# Nanobody designs against UPF0102 protein A2912_02570

Target, from Candidatus Buchananbacteria: MDRLSLGKIGEKYARHYLWWRGYKILTANYRKRFGEVDLICKKGRTVVFVEVKTRRGLAAGWPEEAVTPEKLEKIMAAGLSYLAESRRRSDWRIDVLSILVNDQNQPIEIKHFKDVN

Starting nanobody binder, numbered sequentially along the chain: QVQLVESGGGLVQAGGSLRLSCAASERTLEDYAMGWFRQAPGKEREFVAAINWILFLTDYADSVKGRFTISRDNNKNTISLQMNSLKPEDTAVYYCAAKRLRGSYRDPEYYEHWGQGTQVTVSS

All structures and outcomes here were computed, so the verdicts reflect predicted interfaces rather than measured affinities.

## The binder's CDR2 and CDR3 loops

The first design combined L57->I, D59->N and G103->S in the binder, and it ranked lower than the starting sequence, which remained the template. L57 had rested against the target's W20, D59 had grazed that ring, and the backbone of G103 had hydrogen-bonded to the target's W19. The variant could not be placed reliably. Serine may have restricted a backbone shape open to glycine, but no change was tested alone.

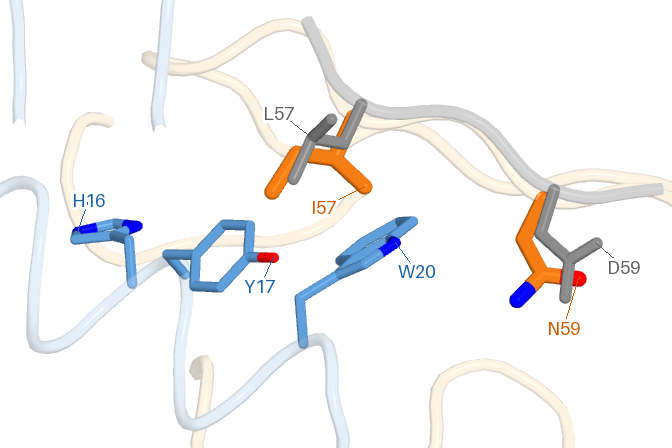
L57->I and D59->N laid onto the template's pose near target H16, Y17 and W20, with old side chains gray, new ones orange and target residues blue. Throughout, dashed lines are the polar contacts of just the one model drawn; the text counts only contacts that most of the models share.

With L55->K, D59->S and L101->Q, the nanobody was expected to be a weaker binder. In the template, L55 lay against the target's helical Y13, H16 and Y17, loop residue P107 and strand residue I110, while L101 touched target H16 and W19. The new pose was uncertain. Charged or polar groups probably suited these largely nonpolar surfaces less well than leucine.

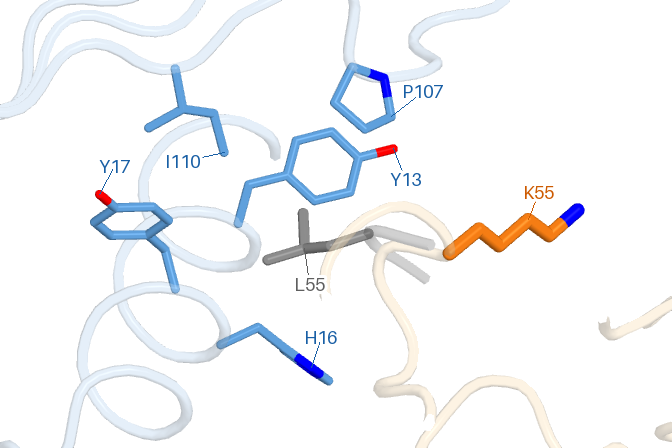
L55->K laid onto the template's pose, with target Y13, H16, Y17, P107 and I110.

The predicted effect of I51->F, L55->I and R102->K was negative. The binder's I51 and R102 had only brushed target W20 and W19, respectively. Isoleucine kept position 55 hydrophobic but branched closer to the backbone, which may have spoiled the fit, as might the larger ring at 51. No dependable pose emerged to separate these explanations.

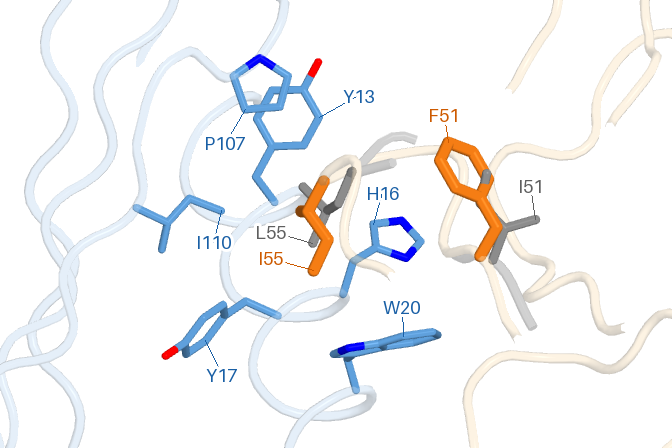
L55->I and I51->F, with target Y13, H16, Y17, W20, P107 and I110.

K99->D alone was predicted to be harmful. This CDR3 lysine had leaned on the target's W19, and with aspartate the model no longer settled on a binding mode. A short, charged side chain was plausibly a poor replacement for lysine's long hydrocarbon stretch beside an indole ring.

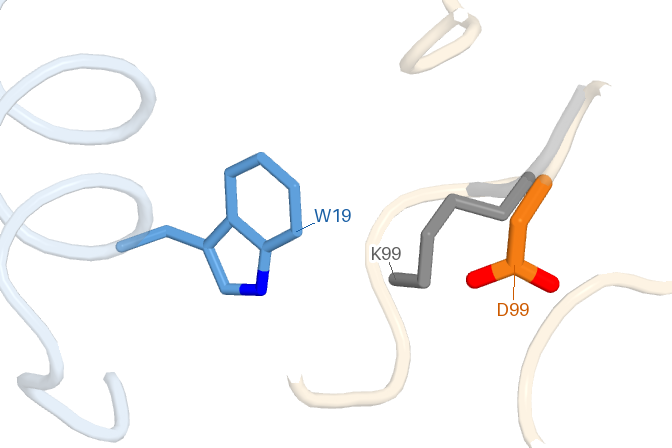
K99->D laid onto the template's pose beside target W19.

P108->E, also in CDR3, ranked lower. The proline had made no consistent contact with the target, and the variant's placement was unreliable, so contacts did not explain the result.

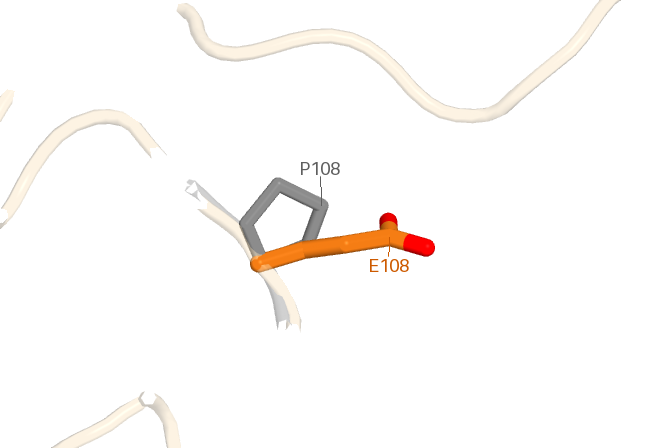
P108->E laid onto the template's pose, with no target residue close enough to draw.

K99->M was predicted to be helpful, and this design became the template. Methionine lay against target W19 as lysine had, and the binder's N52 gained packing against target H16. Taken with the aspartate result, this suggested that the ring favored a long, flexible, uncharged neighbor at position 99.

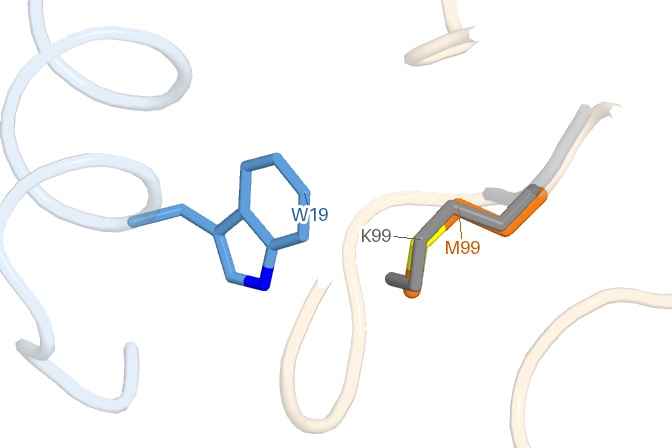
K99->M beside target W19.

## The binder's CDR2 and its neighbors

Pairing L57->I with D59->E had a strongly negative predicted effect, and the K99->M template stayed. Both positions had faced target W20, L57 closely and D59 marginally, and the variant had no trustworthy pose. Although both changes were conservative, altered branching or a longer acidic side chain may have disturbed the fit around the ring.

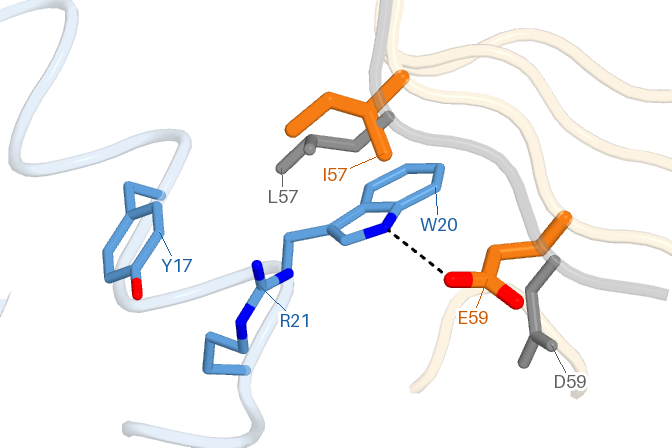
L57->I and D59->E, with target Y17, W20 and R21.

A design carrying N52->R and L55->F was expected to be a much weaker binder. N52 had hydrogen-bonded to target H16 and sat against both H16 and W20, near the patch occupied by L55. Two bulkier residues, one of them charged, may have crowded this stretch of helix, though the new arrangement was too uncertain to tell.

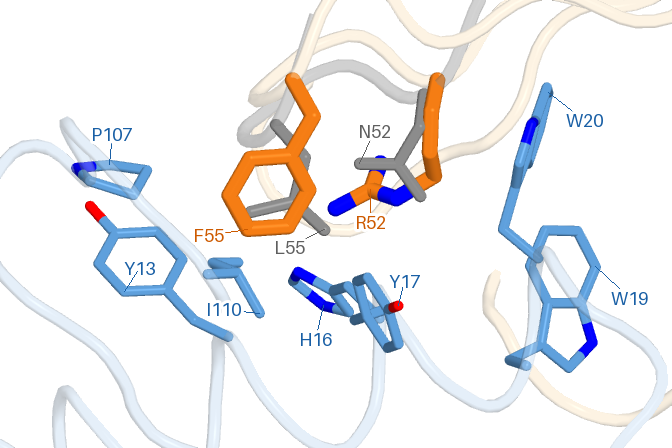
L55->F and N52->R, with target Y13, H16, Y17, W19, W20, P107 and I110.

N52->V together with Y105->M ranked far lower, and no convincing complex was predicted. Valine could not supply asparagine's side-chain hydrogen bond to target H16. Methionine replaced a CDR3 ring that had touched both target W19 and W20. Losing that broad aromatic surface was a plausible cost, but its share was unknown.

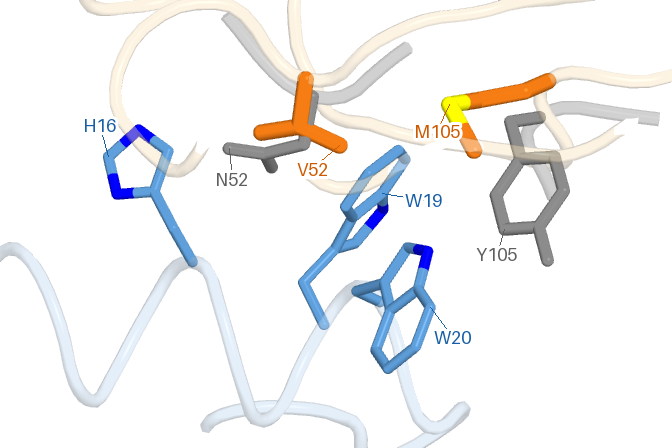
N52->V and Y105->M, with target H16, W19 and W20.

## The binder's CDR1 and the target helix

E30->V with L55->E was predicted to be very harmful. E30, in CDR1, had lain alongside target K12 and formed a salt bridge with it, besides making a backbone hydrogen bond to H16. The pair removed that charge partner and put an acid where leucine had met a hydrophobic patch. Either could have contributed to the poorly defined pose.

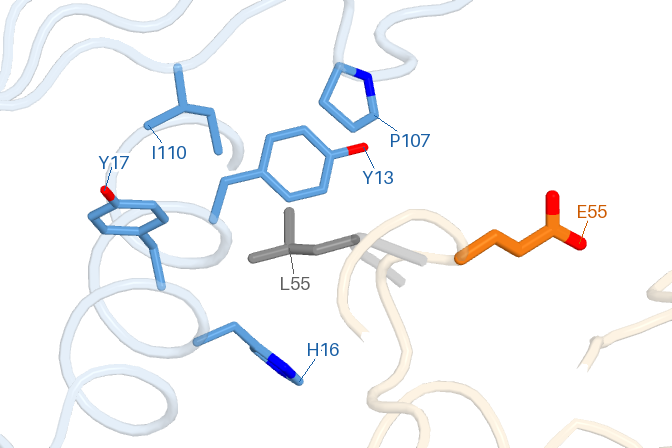
L55->E laid onto the template's pose, with target Y13, H16, Y17, P107 and I110.

Two tyrosines, L55->Y and R102->Y, gave a design that ranked far below the template and could not be positioned with confidence. R102 had been peripheral to target W19, whereas L55 had bridged the target's helix, loop and strand. A large ring with a hydroxyl may have fitted that junction badly, although the change at 102 could also have mattered.

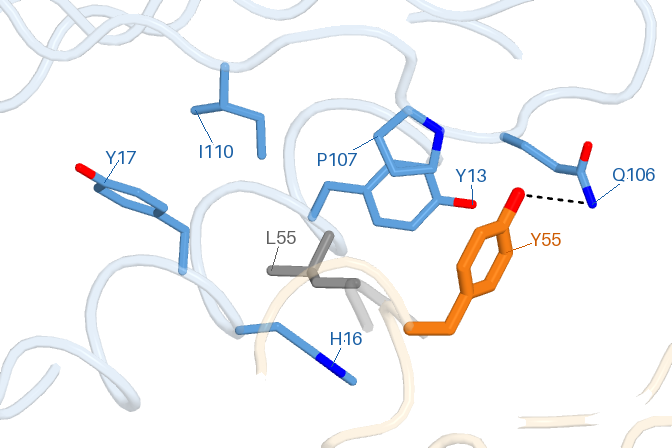
L55->Y, with target Y13, H16, Y17, Q106, P107 and I110.

On its own, E30->Y had a negative predicted effect. Tyrosine still lay against target K12 and kept the backbone hydrogen bond to H16, but the salt bridge was gone. The binder's N52 also lost its packing against H16, and I54 its contact with K12. The acid therefore appeared to offer something that surface contact alone could not replace.

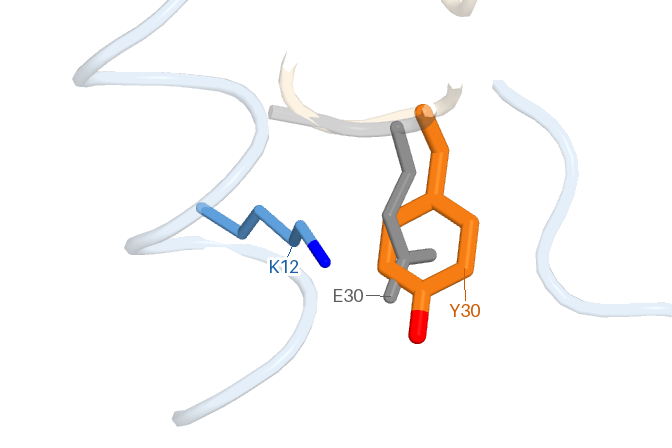
E30->Y beside target K12.

The combination of I51->M, I54->S and L101->R was expected to make a far weaker binder. I54 had covered target K12, Y13 and H16, L101 had met H16 and W19, and I51 had only skimmed W20. The pose became unreliable, perhaps because a small polar residue and a charged one had replaced hydrophobic cover along the helix.

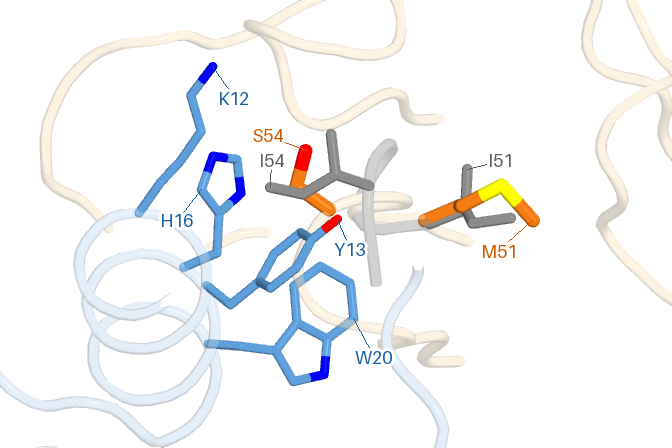
I54->S and I51->M laid onto the template's pose, with target K12, Y13, H16 and W20.

E30->R and L101->W together ranked much lower. Arginine put a positive charge at the position that had paired with target K12, and tryptophan added bulk where leucine had fitted against H16 and W19. Repulsion and crowding were both possible, but without a credible pose neither could be confirmed.

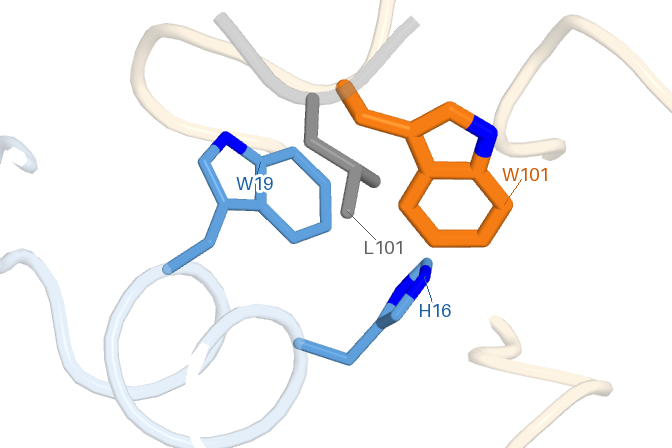
L101->W, with target H16 and W19.

## The binder's CDR2 and the surrounding positions

For L55->F with L57->K, the predicted effect was sharply negative, and the binding mode was unresolved. Both leucines had rested on the target's aromatic surface, L55 around Y13, H16 and Y17, and L57 on W20. Enlarging one and charging the other may have disrupted that fit.

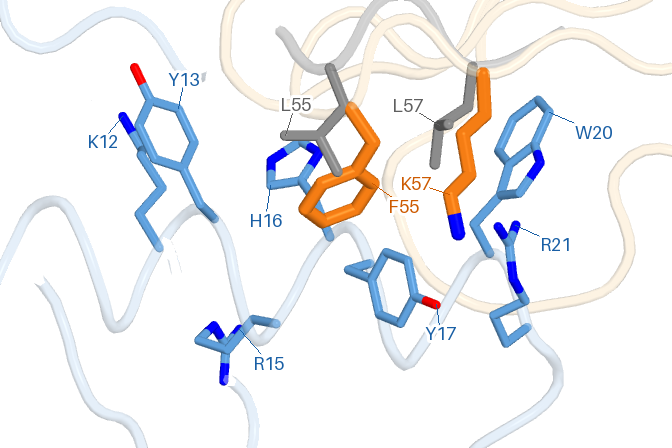
L55->F and L57->K laid onto the template's pose, with target K12, Y13, R15, H16, Y17, W20 and R21.

N52->L plus T58->K was expected to give a stronger binder, and both changes entered the template. Leucine gave up the hydrogen bond to target H16 but kept packing against H16 and W20 and also reached W19. The binder's A50 now met target W20, and L57 met Y17. Position 58 only grazed W20 before and after. Fuller hydrophobic packing was a likely explanation, although neither change was isolated. The earlier valine had less reach, but it had also come with the loss of Y105.

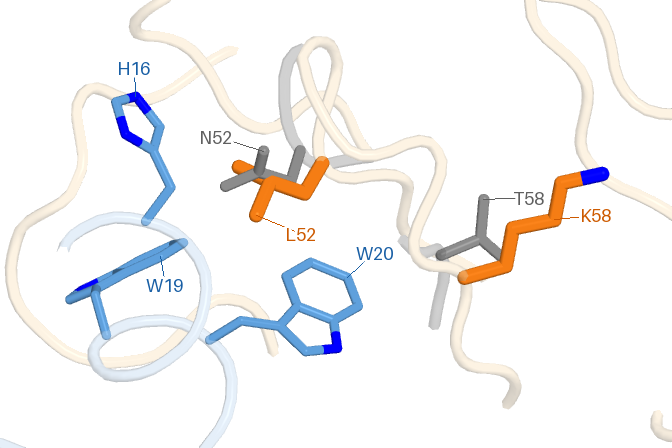
N52->L and T58->K, with target H16, W19 and W20.

E30->D, F56->G and P108->E together ranked higher than that template and were all kept. Aspartate preserved the salt bridge to target K12 and the backbone hydrogen bond to H16. Positions 56 and 108 had no lasting target contact before or after, so contacts did not account for the gain. P108->E had been predicted to be harmful alone in the starting sequence, so its presence here did not establish a benefit of its own.

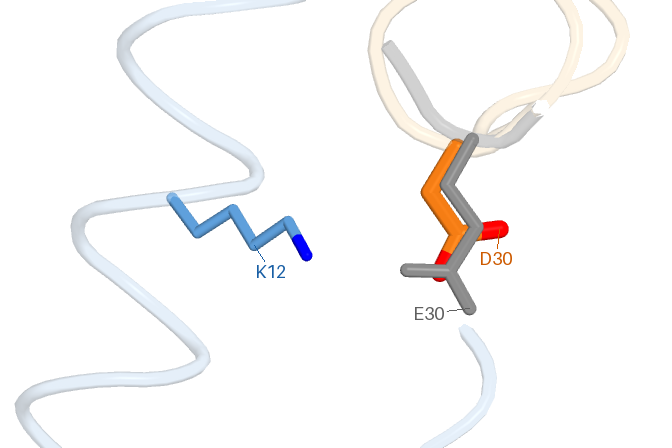
E30->D beside target K12.

## What the target wants from a binder

That last design was the best overall, carrying E30->D, N52->L, F56->G, T58->K, K99->M and P108->E. It ranked far higher than the start and had a confidently predicted interface.

Final sequence: QVQLVESGGGLVQAGGSLRLSCAASERTLDDYAMGWFRQAPGKEREFVAAILWILGLKDYADSVKGRFTISRDNNKNTISLQMNSLKPEDTAVYYCAAMRLRGSYRDEEYYEHWGQGTQVTVSS

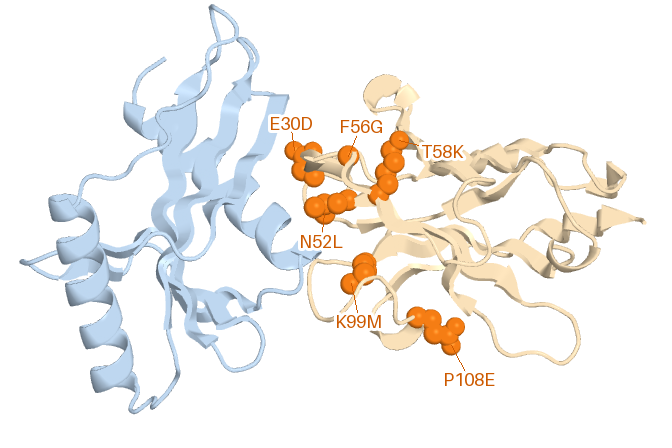
The final complex, with the target pale blue, the binder pale orange and side chains that differ from the start shown as orange spheres.

The predictions favored hydrophobic cover over the target's helical Y13, H16, Y17, W19 and W20. In the final binder, A33, M99 and L101 met W19, while A50, L57 and D59 met W20, and L52 and Y105 touched both. I54 lay along target K12, Y13 and H16, and L55 extended from the helix to P107 and I110. Polar contacts came from the binder's D30 salt bridge to K12 and from hydrogen bonds linking the D30 backbone and D31 to H16, and the G103 backbone to W19.

The clearest predicted preferences, supported by single changes, were for methionine at binder position 99, where aspartate was worse than lysine, and for an acid at 30. The models also favored leucine at 52 and keeping I54, L55, L57, L101, G103 and Y105, though that evidence came from combined changes. Every design that replaced L55 ranked lower, even with isoleucine. On these predictions, the things to avoid were losing the charge partner for target K12 and putting charged, polar or bulkier side chains in place of the leucines and isoleucine that covered the helix.